# Fitting a minibinder to an SMI1/KNR4 family protein

How does a small protein grip a surface built largely from loops, where charged groups, greasy side chains and exposed backbone lie side by side? Covering a nonpolar patch is favorable, but a polar group stripped of water needs a new partner. That is the problem posed by this site on an SMI1/KNR4 family protein from Vibrio nigripulchritudo.

Target sequence: MLGDAQVDSLHDVINVYRCYHEPTPIPVGRPTSDQIRSLEAQLNVRFHPDYVTFLRSASDVVFGSLSPVTATLPNAHTHIVSVCRRAWQDGGVPQTLIPICHDNGDFYCVNPEGEVVYWSHQTHDLTDEKWHCIAQWIQCVLIDEELDQHVC

Starting 90-residue minibinder: HVDHPAVARELIKDRGQPSVKRRYTLDDGTELTVVATWMGPNLVFVVFTFRDLAGKREMLVAWVYIDEDARLLTMTIYRDGVEIEHLEFQ

Structure prediction before any mutation:
Amino acid sequence: MLGDAQVDSLHDVINVYRCYHEPTPIPVGRPTSDQIRSLEAQLNVRFHPDYVTFLRSASDVVFGSLSPVTATLPNAHTHIVSVCRRAWQDGGVPQTLIPICHDNGDFYCVNPEGEVVYWSHQTHDLTDEKWHCIAQWIQCVLIDEELDQHVC
Amino acid sequence: HVDHPAVARELIKDRGQPSVKRRYTLDDGTELTVVATWMGPNLVFVVFTFRDLAGKREMLVAWVYIDEDARLLTMTIYRDGVEIEHLEFQ
Repeated sequence: MLGDAQVDSLHDVINVYRCYHEPTPIPVGRPTSDQIRSLEAQLNVRFHPDYVTFLRSASDVVFGSLSPVTATLPNAHTHIVSVCRRAWQDGGVPQTLIPICHDNGDFYCVNPEGEVVYWSHQTHDLTDEKWHCIAQWIQCVLIDEELDQHVC
Repeated sequence: HVDHPAVARELIKDRGQPSVKRRYTLDDGTELTVVATWMGPNLVFVVFTFRDLAGKREMLVAWVYIDEDARLLTMTIYRDGVEIEHLEFQ
């Protein structure tokens, strides 16, 4: 019941985020449900439902200086398999955290509860930063910080 | 004022990561932050963010094609989704 209200908010924020999409010489593409299941199997994880919504509806958006993980460009350094292996194997990020966006050696990650946390490669640990859901993270980080705006 | 290809070349040398960020202070005190993201082995997305001393912010994005030796082939620069420059290199 509470999850349904957050899903509606997530779709609203994604619709806003898509308005900033930059022209691209090669389309990034959005994964199908079958492609997402295949990635989950390949990585031996279960993605949080809100992150599945982000992948299905927003992972093709190209905007700003952060590097959100992509699901459909297997040769990109931003591809989810490459990023997860780098974060977990090289970065020491716990496998309970799914990296969703790269920031100059650091990672925004989604935890099992659907919150977004920030991993610092400098300390090899989480910072105090937290966003209570992916919708908040999109609004505050992917949109507002990139545009130097304040929504709240 | 800024030599965008020269800056992009500096970041592209460090292509072992999903993205590379560098920060520069220009002669007039403007802070320039540049991020390069590899969207493929030969395609780099570069974002230039300027912040002057008054706090005014400007952003340019560029798509850069490179060869196998990481030499620039083309660079197309956009502001607010509109192409403002296209450069070809030998």

Every structure and outcome here is computed, and none is measured. Each step mutates the current lead, the best binder so far.

## 1. Positions 21 and 43

Problem: We put leucine in place of Lys21 and glutamate in place of Leu43. Lys21, on strand 1, forms a salt bridge with target Asp103 and contacts Asn104; Leu43, on strand 3, rests against target Ile26. How does this variant compare with the starting design?

Solution: It is predicted to bind far more weakly, and is dropped. No reliable pose emerges. A lost charge pair or a carboxylate beside a greasy residue could be responsible, but we cannot separate them.

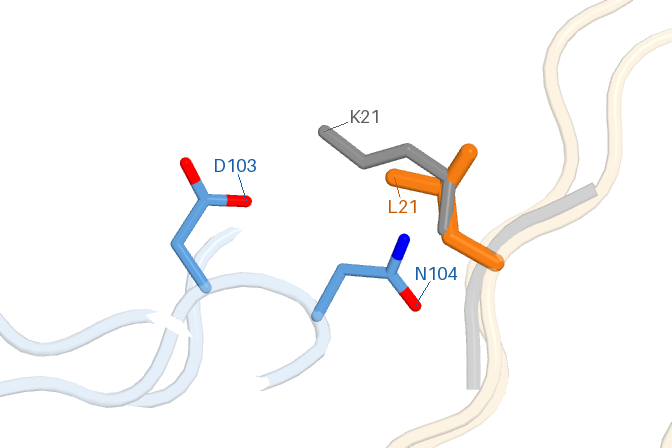
Leucine (orange) in place of Lys21 (gray), overlaid on the earlier pose beside target Asp103 and Asn104 (blue). Here and below, any dashes link polar atoms that lie close in one sampled model; the description keeps to bonds found in a majority of the models.

## 2. Position 15

Problem: Loop residue Arg15 only grazes target His77. What does tyrosine in place of Arg15 do to affinity?

Solution: It leaves predicted affinity about unchanged, so arginine stays. The ring settles against His77, but an added contact need not bring a net gain.

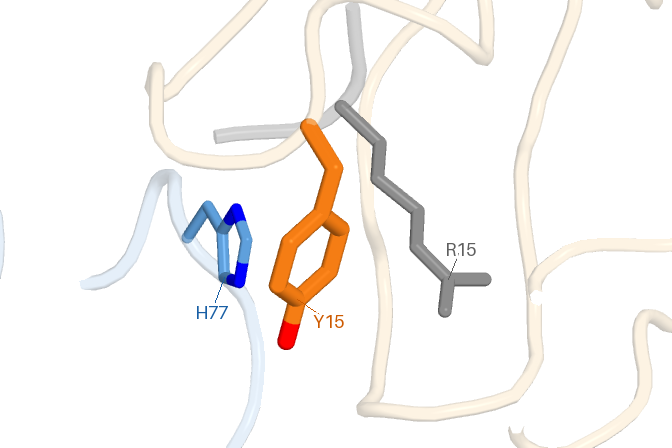
Tyrosine in place of Arg15, beside target His77.

## 3. Position 19

Problem: Ser19, in the same loop, hydrogen-bonds to target His102. With threonine in place of Ser19, is binding up, down or flat?

Solution: Up, by prediction, and this becomes the current lead. Threonine keeps that bond and adds one to the backbone of target Asn104. Its branched side chain may hold the hydroxyl in a more useful orientation.

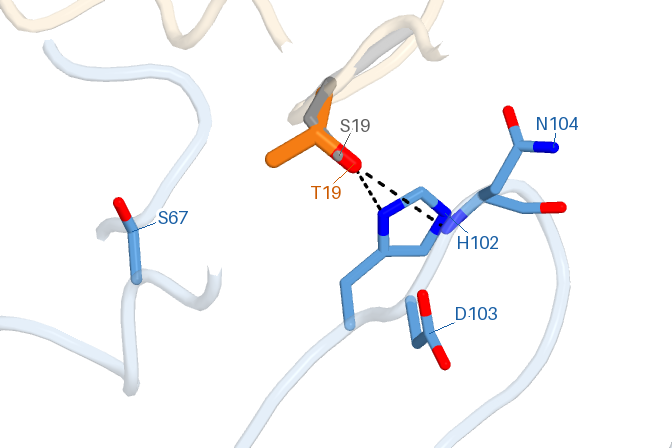
Threonine in place of Ser19, near target His102 and Asn104.

## 4. Position 57

Problem: In the current lead, Arg57 on strand 4 merely brushes target Asp148. Does tyrosine in place of Arg57 reduce binding?

Solution: No, predicted binding increases, and we keep the mutation. Tyrosine lies against target Phe63, Glu146 and Leu147 and hydrogen-bonds to Glu146. A ring with a polar tip probably suits this mixed patch, although contacts also rearrange elsewhere, with binder Thr19 losing its bond to target His102.

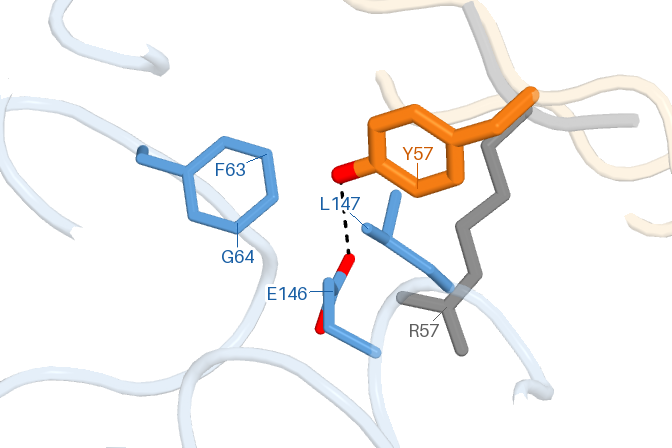
Tyrosine in place of Arg57 near target Phe63, Glu146 and Leu147, with the old binder overlaid on the new pose.

## 5. Position 18

Problem: Loop residue Pro18 sits against target His77 and Arg86, and its backbone bonds to His77. Should we expect leucine in place of Pro18 to leave binding intact or change it?

Solution: Expect a large change for the worse; the current lead stands. There is no dependable pose to explain why, though losing proline's rigidity may matter in this sequence.

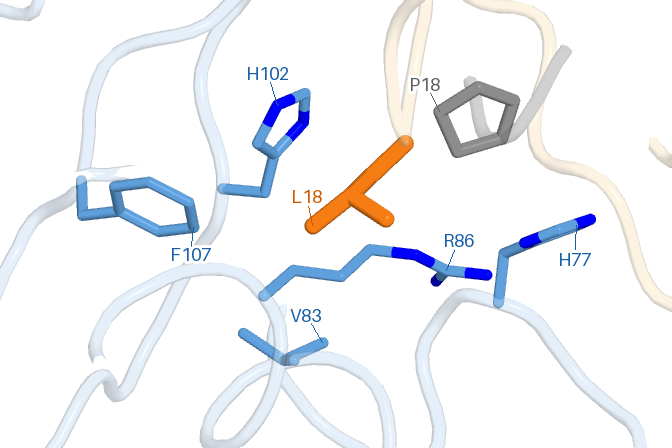
Leucine in place of Pro18, with target His77, Val83 and Arg86.

## 6. Position 55

Problem: Gly55, on strand 4, makes no lasting contact with the target. Does alanine in place of Gly55 tend to improve or spoil binding?

Solution: It is predicted to spoil it badly, so glycine stays. No convincing pose appears, and contacts offer no explanation. Perhaps the binder's fold needs glycine's small size or backbone freedom.

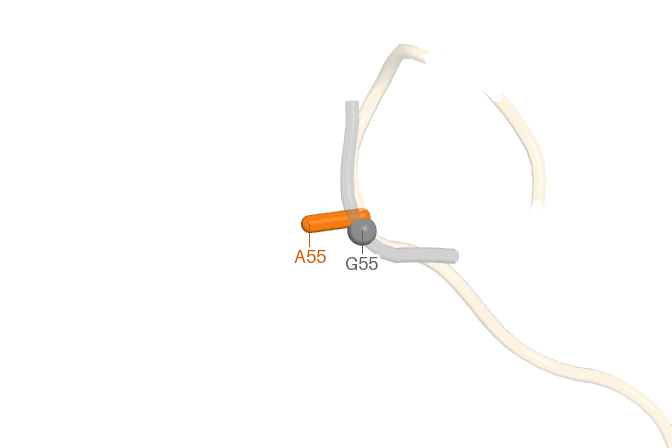
Alanine in place of Gly55, overlaid on the earlier pose with no target residue nearby.

## 7. Position 59

Problem: Met59, on strand 4, leans on target Glu22 and Phe63. With arginine in place of Met59, how does the variant compare with the current lead?

Solution: It is predicted to bind more weakly, and is set aside. Arginine forms a salt bridge with Glu22 and still touches Phe63, but the pose shifts, and binder Pro18 and Lys21 lose hydrogen bonds. The rearrangement may cost more than the new contacts repay.

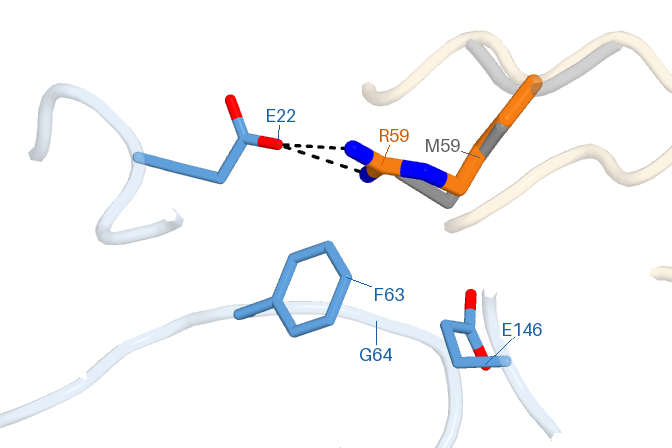
Arginine in place of Met59 near target Glu22 and Phe63, with the old binder overlaid on the new pose.

## 8. Positions 18 and 45

Problem: We put leucine in place of Pro18 and arginine in place of Phe45. Pro18 touches target His77 and Arg86; Phe45, on strand 3, touches target Thr24 and Val62. What does the pair do to affinity?

Solution: It raises predicted affinity, and both mutations carry forward. In a shifted pose, Leu18 keeps proline's contacts and also reaches target Val83 and His102. Arg45 retains Val62, pairs with target Glu22 and bonds to the backbone of target Gly64. Since Leu18 alone fares badly, Arg45 appears to support a pose that accommodates it.

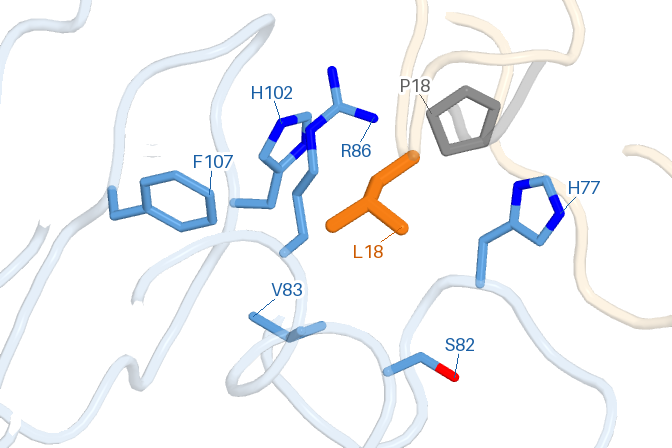
Leucine in place of Pro18, among target His77, Val83, Arg86 and His102.

## 9. Positions 38, 57 and 63

Problem: We put tyrosine in place of Trp38, lysine in place of Tyr57 and alanine in place of Trp63. Trp38, on strand 2, lies against target His77, with their backbones hydrogen-bonded. On strand 4, Tyr57 now touches target Asp148, and Trp63 covers target Thr24 and Pro25. Up, down or flat?

Solution: Far down, by prediction, and none is kept. Tyr38 preserves the His77 contacts, Lys57 bonds to the backbone of target Glu146, and Ala63 retains only Pro25. Lost aromatic surface is a plausible shared cause.

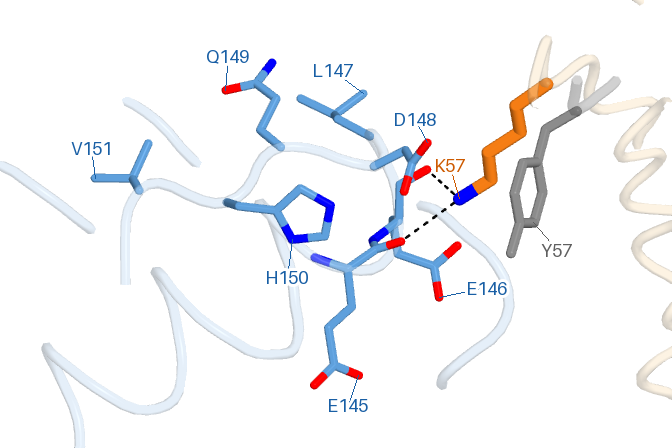
Lysine in place of Tyr57, near target Glu146 and Asp148.

## 10. Positions 21 and 43

Problem: We put asparagine in place of Lys21, which engages target Asp103 and Asn104, and phenylalanine in place of Leu43, which meets target Pro25 and Ile26. Does this reduce binding?

Solution: Yes, predicted binding falls sharply, and both are discarded. Without a trustworthy pose, we can only suspect the missing salt bridge, crowding by the larger ring, or both.

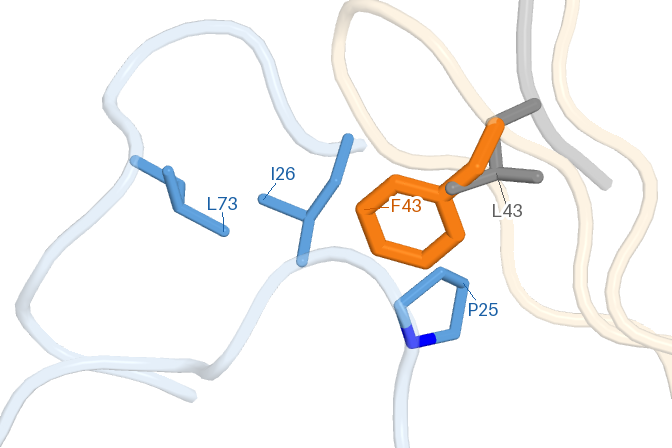
Phenylalanine in place of Leu43, near target Pro25, Ile26 and Leu73.

## 11. Positions 21, 40 and 61

Problem: We put threonine in place of Lys21, threonine in place of Gly40 and lysine in place of Val61. Lys21 still engages target Asp103 and Asn104. Gly40, on strand 2, skims target Asn75 and Ala76, while Val61, on strand 4, hardly reaches target Glu22. Should we expect binding to hold or change?

Solution: Expect a change for the better; all three join the current lead. Lys61 forms a salt bridge with Glu22 and bonds to the backbone of target Phe63. Thr21 touches Asn104, and Thr40 grazes target Ile26. Lysine's reach and charge may help, but credit belongs to the set. The Asp103 salt bridge is apparently dispensable here.

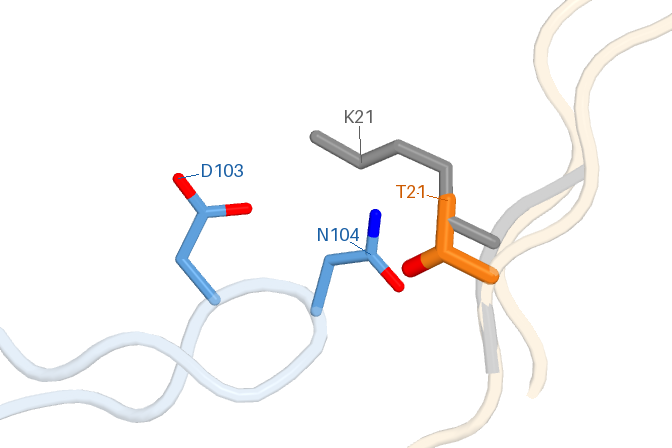
Threonine in place of Lys21, beside target Asp103 and Asn104.

## 12. Positions 17, 19 and 39

Problem: We put histidine in place of Gln17, glutamine in place of Thr19 and valine in place of Met39. In the loop, Gln17 rests on target Arg86 and Thr19 bonds to target His102. Met39, on strand 2, has only glancing contacts. Do these mutations improve or spoil binding?

Solution: They are predicted to spoil it severely, and are dropped. His17 scarcely touches Arg86, Gln19 trades His102 for the backbone of target Asn104, and Val39 stays peripheral. Binder Gly16 and Leu18 lose backbone bonds to target His77, suggesting an unseated loop.

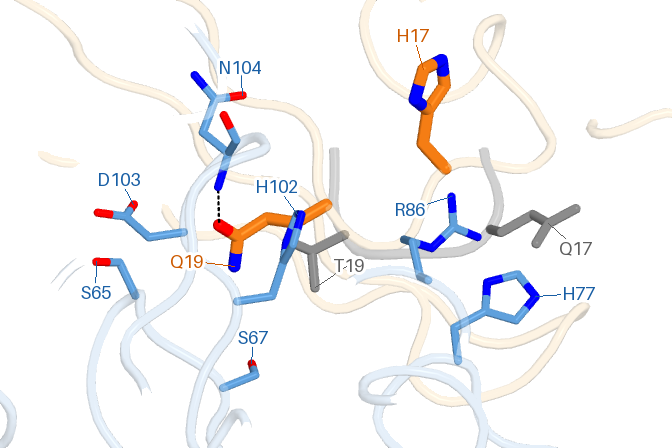
Glutamine in place of Thr19 and histidine in place of Gln17, near target His77, Arg86, His102 and Asn104.

## 13. Positions 15 and 38

Problem: We put tyrosine in place of Arg15, which brushes target His77, and tyrosine in place of Trp38, which lies against that histidine and bonds to its backbone. How does the variant compare with the current lead?

Solution: It is predicted to bind far more weakly, so neither is kept. Tyr15 finds no steady partner, Tyr38 keeps tryptophan's contacts, and binder Gly16, Arg45 and Lys61 lose hydrogen bonds. Because Tyr15 is neutral in step 2, suspicion falls on the smaller ring at 38, though the surrounding sequence now differs.

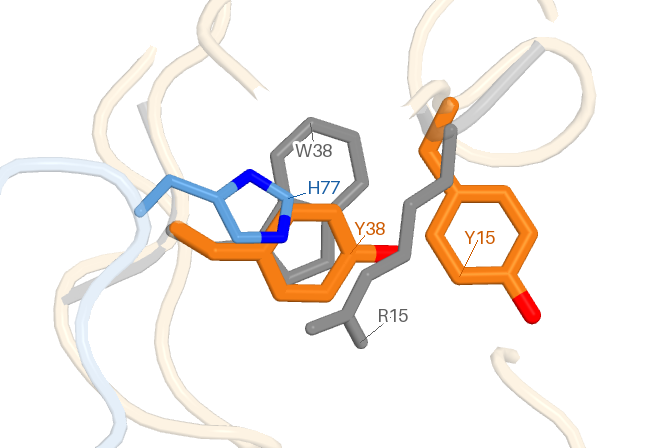
Tyrosine in place of both Trp38 and Arg15, with target His77.

## 14. Positions 18, 57 and 61

Problem: We put phenylalanine in place of Leu18, phenylalanine in place of Tyr57 and isoleucine in place of Lys61. Leu18 nestles among target Val83, Arg86, His102 and Phe107. Tyr57 bonds to the backbone of target Glu146 and touches Asp148; Lys61 pairs with target Glu22. What happens to affinity?

Solution: Predicted affinity drops steeply, and the current lead stands. Phe18 loses Val83, Phe57 moves to target Gln149 and His150 without a hydrogen bond, and Ile61 cannot form a salt bridge. Any of these losses could contribute.

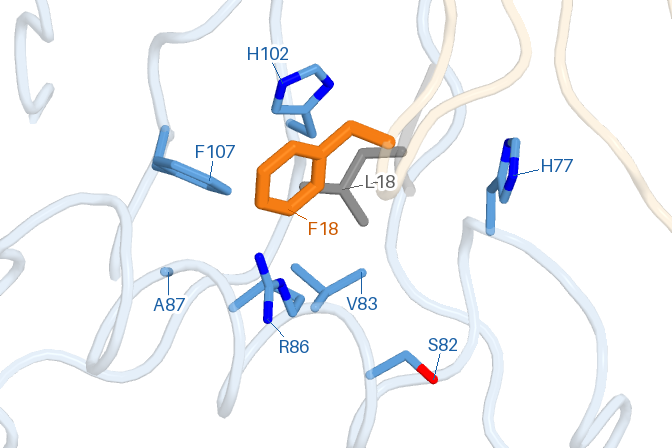
Phenylalanine in place of Leu18, among target Val83, Arg86, His102 and Phe107.

## 15. Position 18

Problem: Leu18 occupies that same pocket, its backbone bonded to target His77. With asparagine in place of Leu18, is binding up, down or flat?

Solution: Far down, by prediction, so leucine stays. Asparagine gains a hydrogen bond to target Arg86 but loses Val83 and Phe107, while binder Arg45 and Lys61 release the backbone of target Phe63. A polar amide seems a poor substitute for hydrocarbon in this partly greasy pocket.

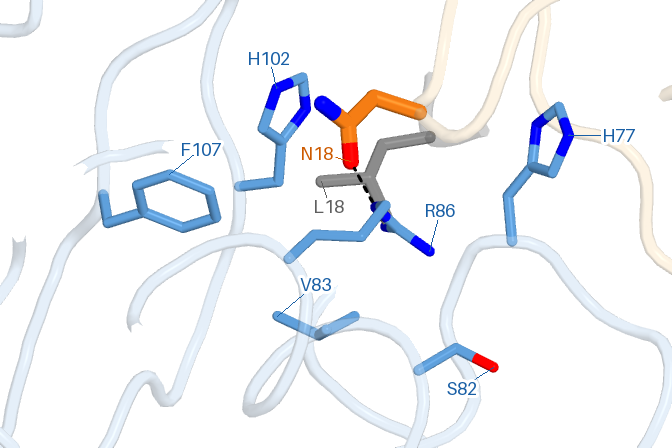
Asparagine in place of Leu18, among target Val83, Arg86, His102 and Phe107.

## What the target wants

The best design comes from step 11 and is predicted to bind far better than the start. It carries Leu18, Thr19, Thr21, Thr40, Arg45, Tyr57 and Lys61.

Final sequence: HVDHPAVARELIKDRGQLTVTRRYTLDDGTELTVVATWMTPNLVRVVFTFRDLAGKYEMLKAWVYIDEDARLLTMTIYRDGVEIEHLEFQ

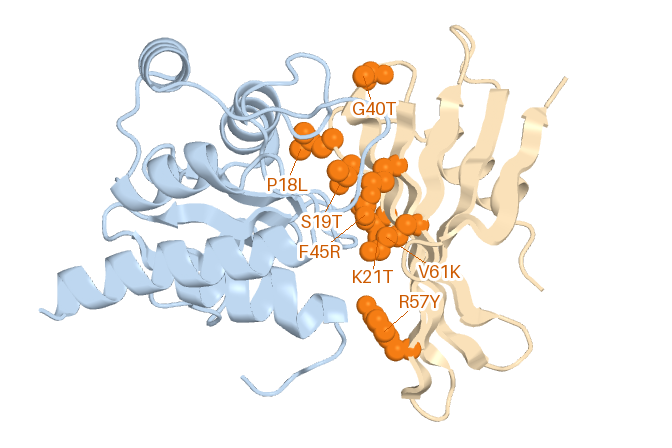
The final complex, with the target pale blue, the binder pale orange and the changed side chains as orange spheres.

The predictions favor a binder loop whose backbone bonds to target His77, with threonine at 19 addressing target His102 and leucine at 18 reaching target Val83 and Phe107. That leucine succeeds here only alongside binder Arg45.

Along the binder's strands, they favor long, positive side chains at 45 and 61, which pair with target Glu22 and bond to nearby backbone, and tyrosine at 57 near target Glu146. The best design also retains Trp38 against target His77, and Leu43 and Trp63 over the target stretch from Thr24 to Ile26.

They disfavor asparagine at binder position 18, alanine at 55 and arginine at 59, despite its salt bridge. Shrinking Trp38 or Trp63, replacing Leu43 with glutamate or phenylalanine, and lengthening Thr19 also look risky, although that evidence comes only from combined mutations.